Editing a minibinder against the molecular chaperone TorD

The target was the molecular chaperone TorD from Pseudomonadota, with this sequence: MNYTEISREECSEALAKIITVLSEIILDPHENKTSVYPKAAEAFNSIADEVGFNGPRFGDVTFNEDFDRDAAKLFYGVGDTTIGMTHSFWAGGLITVTGKNTHEAFKTYLSKGLQNTSNLPDDHIAVELAFLGHLLAEDKIEEAQQFVKTEILAWWPTAEQNIDSKTQNAGIKAFFASVTAALKLVEAL

The starting design was a minibinder of 63 residues: GGPMITRVEPETLKIALDLLEKASEEDHIAYYLIRSYARAVSHGRPLSEILEIKREIKELLAR

Predicted starting complex, target first:
Amino acid sequence: MNYTEISREECSEALAKIITVLSEIILDPHENKTSVYPKAAEAFNSIADEVGFNGPRFGDVTFNEDFDRDAAKLFYGVGDTTIGMTHSFWAGGLITVTGKNTHEAFKTYLSKGLQNTSNLPDDHIAVELAFLGHLLAEDKIEEAQQFVKTEILAWWPTAEQNIDSKTQNAGIKAFFASVTAALKLVEAL
Amino acid sequence: GGPMITRVEPETLKIALDLLEKASEEDHIAYYLIRSYARAVSHGRPLSEILEIKREIKELLAR
Repeated sequence: MNYTEISREECSEALAKIITVLSEIILDPHENKTSVYPKAAEAFNSIADEVGFNGPRFGDVTFNEDFDRDAAKLFYGVGDTTIGMTHSFWAGGLITVTGKNTHEAFKTYLSKGLQNTSNLPDDHIAVELAFLGHLLAEDKIEEAQQFVKTEILAWWPTAEQNIDSKTQNAGIKAFFASVTAALKLVEAL
Repeated sequence: GGPMITRVEPETLKIALDLLEKASEEDHIAYYLIRSYARAVSHGRPLSEILEIKREIKELLAR
């Protein structure tokens, strides 16, 4: 990575903001995502180009009624097309109660004096991204990389591939590919 | 809405870590009680509710 124009720590702090935006969009799809996502994408792609990152970039995403309807079908609907967004779902195949991976995420947050105050499970991708954003904002880059490796990339690539295969909505595919791109840049820091 | 990840109050954190040190890895009751306590404090729930959860935690620690 080329840190001549921007330091590793400046990259970390910028990624914290970008990843927090992705987390907030996942949590509340009715937020002001139309204005915030393009700014996050521009910032990510600029940083990635500046440091010579060889991985994917953020694509364009149109947040319209089709996006919202199709996302609701994928993540909050009923039937065989619903995709779990927790580590426990992909590790065990069933999410009936709080699982081992939910407890591990909770313990990790407490070890940093932090907690999840959302209504989402502690091992939900949005919660894990928010915690990752916290580590990156404090320049805890090695801890962030370890968390990405053990708690997110253990399952997220499978979830993202399933999203990509189960929807025709290009915006949804692009948005969740951007989550994957951000995680890959964190690993490469 | 507010931030998804927030600081745990220092007294709450101490109680939470004490229970986790004593509890087994798969103790769902300990997990539920700690999570409920920390969230009740963070959301500003009535003091009577917070003290009731704290009492249940103390009972579990006394086992």

The site on TorD comprised a helix bearing His103, Phe106, Lys107 and Leu110, a strand and loop from Gly113 to Asp122, and a nonpolar patch around Leu27, Val127, Ala130 and Phe131. The binder paired a short strand with the target's strand, reached the patch with Met4 and Ile5, and rested its own helices against the target's helix. All structures were computed, and every judgment of binding came from a predicted interface score rather than a measurement.

The first design carried T6A/R7P in the binder's strand. Thr6 had paired with the backbone of target Gln115 and touched Thr117, while Arg7 had contacted target Lys112 and Leu114 and formed a salt bridge with Glu138. The score was essentially unchanged, and the starting design was retained. Ala6 preserved the backbone pairing, but Pro7 gave up the salt bridge, suggesting that these side chains were dispensable.

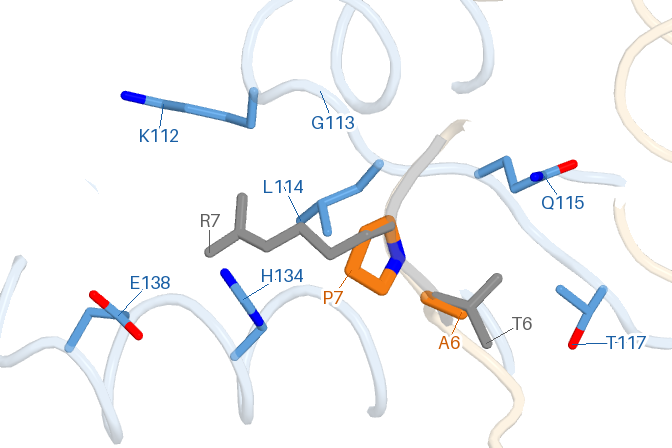
R7P and T6A near target Gln115, Thr117 and Glu138, with old side chains in gray, new ones in orange and target residues in blue. Each close-up shows one of several predicted models, with close polar atoms joined by dashes; the text follows the consensus of the predictions, so the two can differ.

Next came M4I/T6K/E25D. Met4 had lain in the nonpolar patch, Thr6 against target Thr117, and Glu25 near the like charge of target Glu104. The result was a predicted gain, and this became the best design so far. Ile4 kept most of the methionine's contacts, Lys6 behaved like threonine, and Asp25 formed a salt bridge with target Lys107. Exchanging repulsion for attraction plausibly helped, although no edit was tested alone.

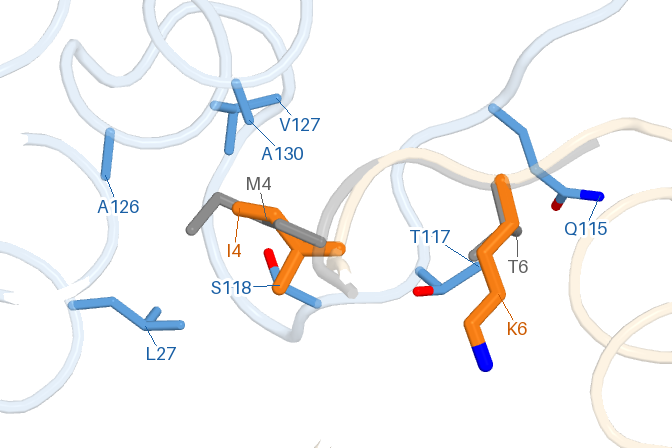
M4I and T6K beside target Leu27, Thr117, Val127 and Ala130.

K6Q/A38F replaced Lys6, which had paired with target Gln115, and Ala38, which had only grazed that residue. The design was inferior by the score and was set aside. Gln6 kept the pairing, and Phe38 reached target Phe106, Leu110 and Gln115, but binder Leu17 lost target Leu110 and binder Arg39 lost its bond to target Asn116. The bulky ring may have disturbed neighboring contacts.

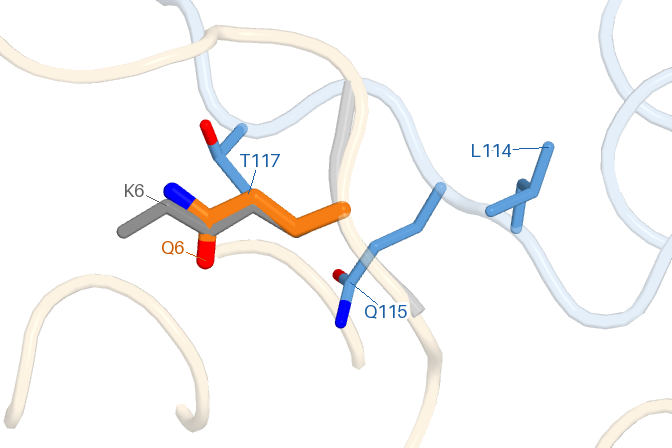
K6Q with target Leu114, Gln115 and Thr117.

In R7I/V8A, the edits removed the arginine that bridged to target Glu138 and a valine nestled against target Gly113, Leu114 and Gln115. A large predicted loss followed. Ile7 made little contact, and Ala8 kept its backbone hydrogen bond but packed only against target Gln115. Since Arg7 had been replaced earlier without evident cost, the smaller side chain at position 8 was the likelier cause.

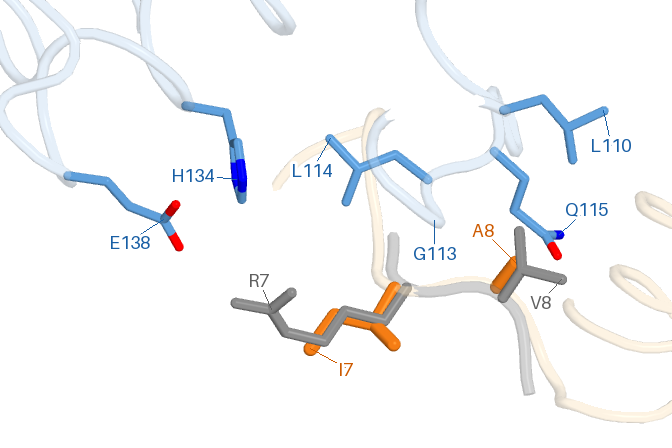
V8A and R7I near target Gly113, Leu114, Gln115 and Glu138.

L19W/S42A altered both binder helices. Leu19 had made no lasting contact with TorD, and Ser42 had only brushed target Gln115 and Thr117. This design was superior by the score, and both edits were carried forward. Trp19 and Ala42 engaged the target no more than their predecessors, so the contacts did not explain the gain. Alanine's preference for helices was one possible contribution.

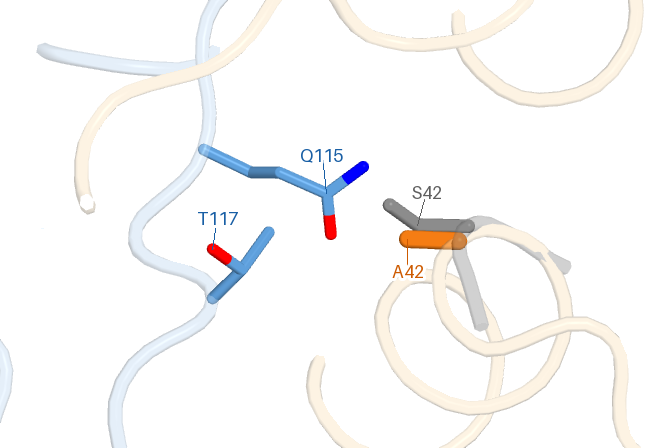
S42A beside target Gln115 and Thr117.

The next design carried I4V/L13I. Ile4 had touched target Leu27, Ser118, Val127 and Ala130, and Leu13 had rested on target Leu110 and Gly113. It was inferior by the score to the best design so far. Val4 no longer reached target Val127 or Ala130, and Ile13 lost Leu110. Both edits conserved nonpolar character, so length and branching probably mattered.

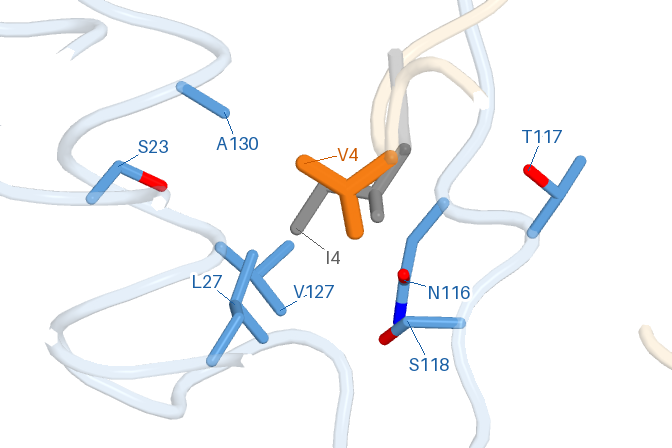
I4V among target Leu27, Ser118, Val127 and Ala130.

I4M/I5L/R35Q changed both isoleucines in the patch, where Ile5 had touched target Tyr109, Leu114, Asn116, Ala130 and Phe131. Arg35 had lain on target Phe106, bonded to the Leu120 backbone and bridged to Asp122. The outcome was a predicted loss. Met4 still occupied the patch, but Leu5 lost target Tyr109 and Leu114, and Gln35 lost Leu120 and offered Asp122 only a hydrogen bond. Either poorer packing or the missing charge could have been responsible.

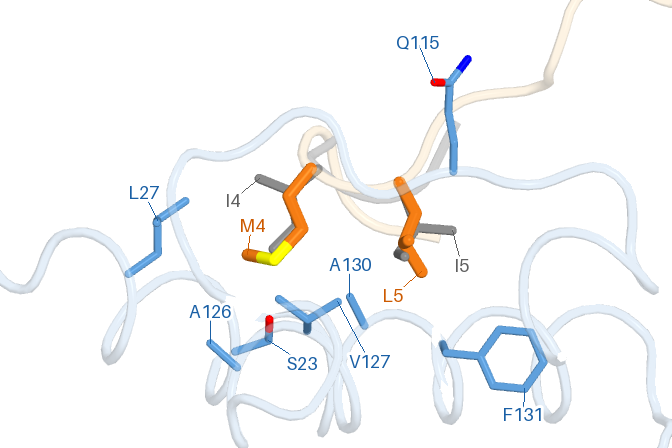
I4M and I5L with target Leu27, Val127, Ala130 and Phe131.

I5L/V8N combined the same edit of Ile5 with replacement of Val8, which had lain along target Gly113 to Gln115. The predicted loss was large. Both Leu5 and Asn8 lost contact with target Leu114, although the backbone bond at position 8 survived. Like alanine, polar asparagine seemed a poor substitute for valine over this nonpolar side chain.

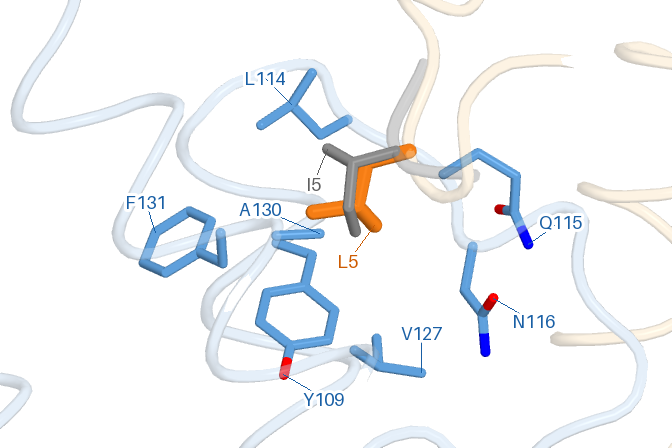
I5L among target Tyr109, Leu114, Asn116 and Phe131.

I5Y/R39W introduced aromatic rings in place of Ile5 in the patch and Arg39, which had hydrogen-bonded to target Asn119 and the backbone from Asn116 to Ser118. By the score, the design was far inferior. Tyr5 lost target Leu114 but gained Gln115 and a bond to the Val127 backbone, while Trp39 merely skimmed the target loop. The lost loop bonds, or the cost of burying a hydroxyl group, may have outweighed the additions.

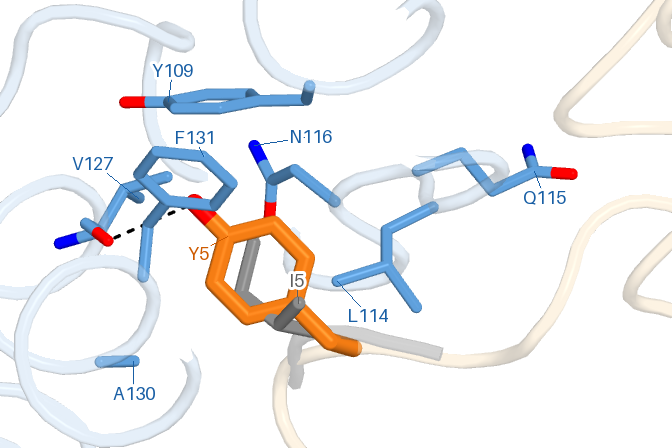
I5Y with target Tyr109, Gln115, Val127 and Phe131.

Tyrosine replaced Ile5 again in I5Y/D25E/R35L, where Asp25 and Arg35 had formed salt bridges with target Lys107 and Asp122, respectively. This also gave a large predicted loss. Tyr5 packed extensively, Glu25 bridged to target Lys100 but approached Glu104, and Leu35 retained only target Phe106. Less favorable electrostatics offered one explanation, and an oversized residue at position 5 another.

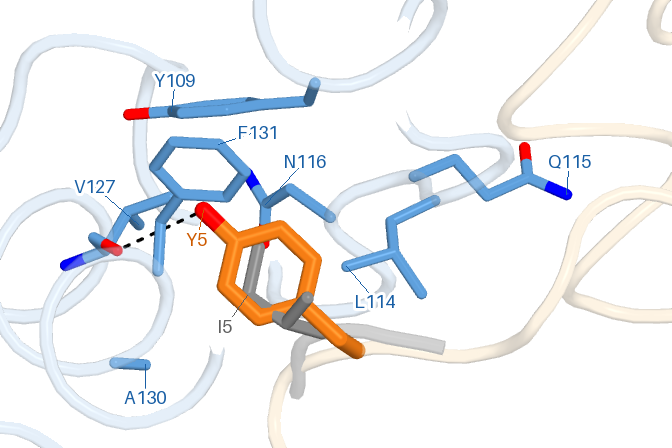
I5Y beside target Leu114, Asn116, Val127 and Ala130.

I5F/R7T/R39K edited Ile5 in the patch, Arg7 opposite target Glu138 and Arg39 on the target loop. The design proved inferior by the score. Phe5 kept the isoleucine's partners and added target Gln115 and Val127, Thr7 lacked the salt bridge, and Lys39 retained only Ser118 among the arginine's hydrogen-bond partners. Broader contact at position 5 apparently did not ensure a better fit, though the accompanying edits obscured its effect.

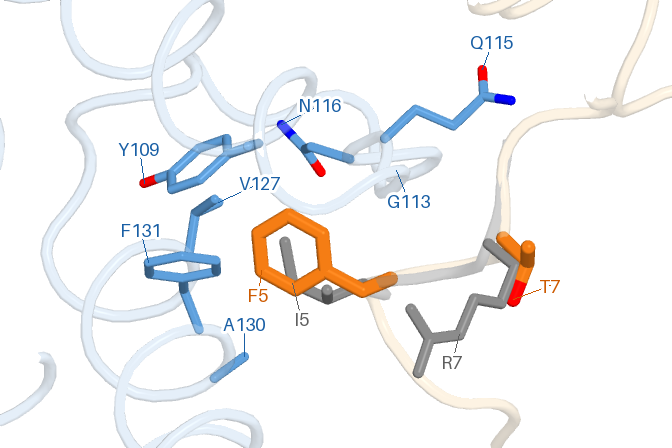
I5F and R7T near target Tyr109, Gly113, Val127 and Phe131.

In R7Q/I34L, the original residues were Arg7, paired with target Glu138, and Ile34, which leaned on target Phe106. A predicted loss resulted. Gln7 scarcely met the target, Leu34 still touched Phe106, and binder Asp25 now lay near target Glu104. That repulsion or the altered shape at position 34 may have mattered, but the contacts gave no clear answer.

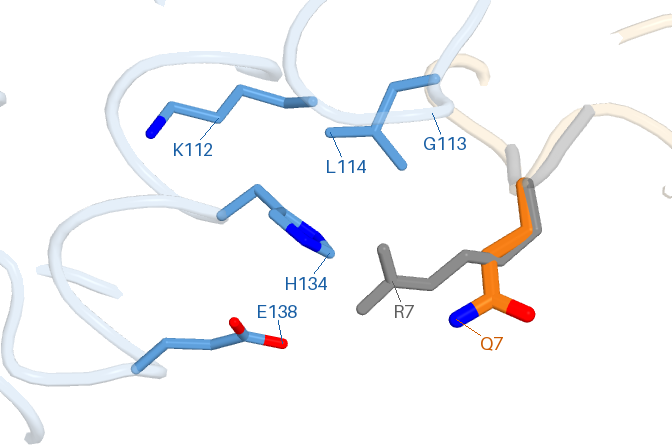
R7Q with target Gly113, Leu114 and Glu138.

R7V/L17M/Y32H changed the same arginine, together with Leu17, which touched target Leu110, and Tyr32, which had no stable partner on TorD. The score stayed about level, and the edits were not kept. Met17 preserved the leucine's contact, His32 remained unengaged, and Val7 made only glancing contact. The bridge to target Glu138 again appeared to contribute little.

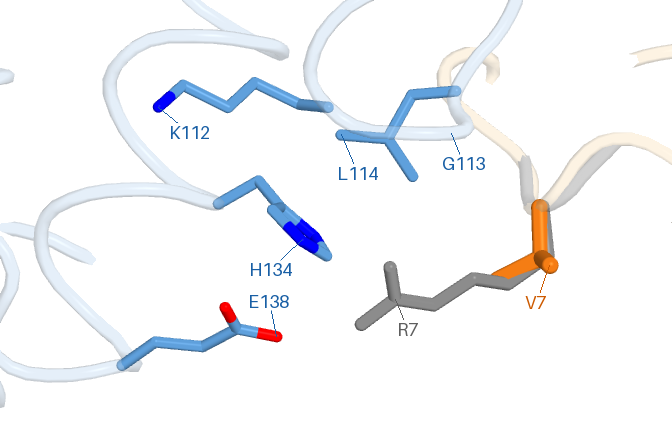
R7V near target Leu114, His134 and Glu138.

The following design carried K6V/E21A/R39Q. Lys6 had paired with target Gln115 and touched Thr117, Glu21 had lacked a steady partner, and Arg39 had bonded along the target loop. The edits brought a predicted gain and entered the best design so far. Val6 kept the strand pairing, Gln39 bonded to the backbone of target Asn116 and Ser118, and binder Ile5 gained packing and a hydrogen bond with target His134. Valine's preference for strands may have helped, while a neutral amide apparently sufficed at the loop, but the credit could not be divided.

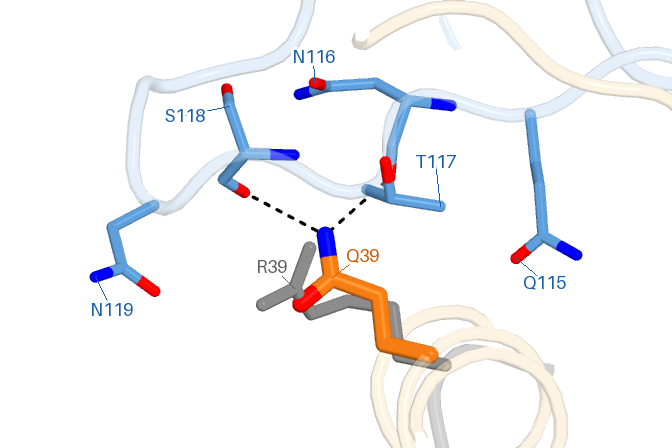
R39Q beside target Asn116, Thr117, Ser118 and Asn119.

R7N/A16D/A38G replaced the partner of target Glu138 and two helical alanines, Ala16 lightly touching target Leu110 and Ala38 lightly touching target Gln115. The design was far inferior by the score. The binder could not be placed reliably on TorD, so its new contacts were unknown. A charge beside target Leu110 may have been unfavorable, and both aspartate and glycine could have weakened the helices.

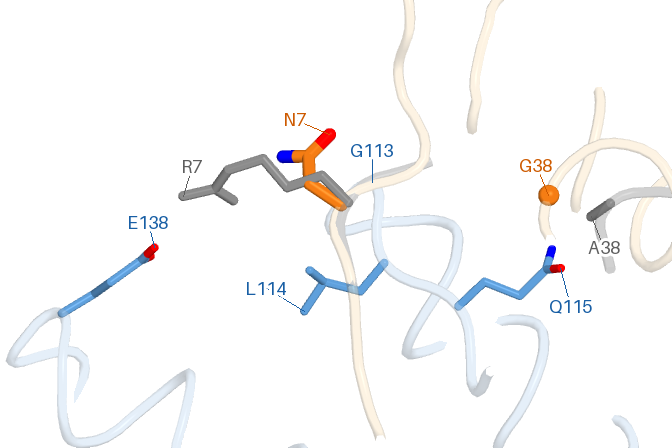
R7N and A38G with target Gly113, Leu114, Gln115 and Glu138.

G1S/R7P altered Gly1, in marginal contact with target Lys33, and Arg7, still bridged to target Glu138. Neither a gain nor a loss was predicted, and the best design so far stood. Ser1 found no lasting partner, and Pro7 only grazed the target strand, consistent with the earlier tolerance of proline there.

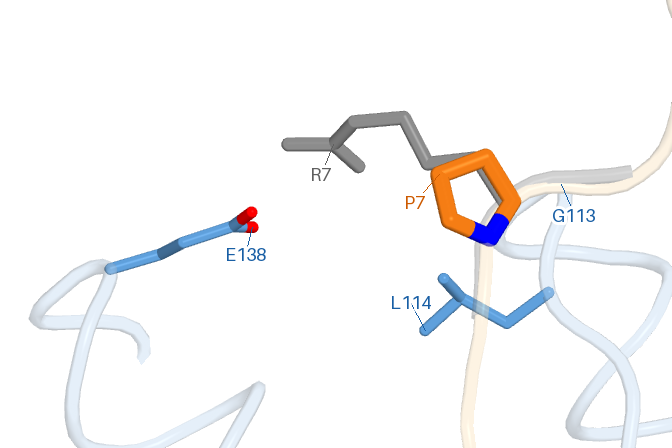
R7P beside target Gly113, Leu114 and Glu138.

The best design overall was the one produced by K6V/E21A/R39Q. It differed from the start by M4I/T6V/L19W/E21A/E25D/R39Q/S42A, was far superior to it by the score, and had a confidently predicted interface. Its sequence was: GGPIIVRVEPETLKIALDWLAKASDEDHIAYYLIRSYAQAVAHGRPLSEILEIKREIKELLAR

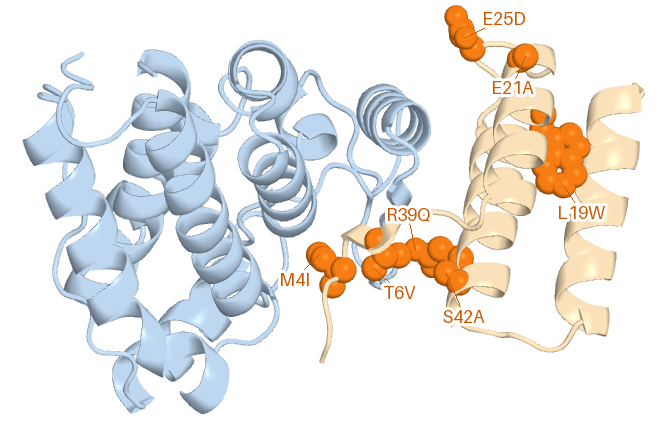
The final complex, with TorD in pale blue, the binder in pale orange and side chains that differ from the start as orange spheres.

Taken together, the predictions favored a binder whose backbone at positions 4, 6 and 8 paired with target Thr117, Gln115 and Gly113, supported by branched nonpolar side chains. Ile4 spanned target Leu27, Val127 and Ala130, Ile5 fitted among target Tyr109, Leu114 and Phe131, and Val8 covered target Leu114. On the binder's helices, Leu13 and Leu17 met target Leu110, while Tyr31 and Ile34 met target Phe106. The favored polar residues were Asp25 opposite target Lys107, Arg35 opposite target Asp122, and a hydrogen-bond donor such as glutamine at position 39 for the target's loop backbone. Position 7 accepted proline or valine despite the loss of its salt bridge.

The predictions disfavored designs with a shorter side chain at position 4, leucine or an aromatic ring at position 5, a small or polar residue at position 8, or a neutral one at position 35. They also argued against aspartate at position 16, phenylalanine or glycine at 38, and tryptophan at 39. Because edits always came in combination, these preferences remained inferences, best supported at positions 5, 8 and 35, where different replacements repeatedly accompanied predicted losses.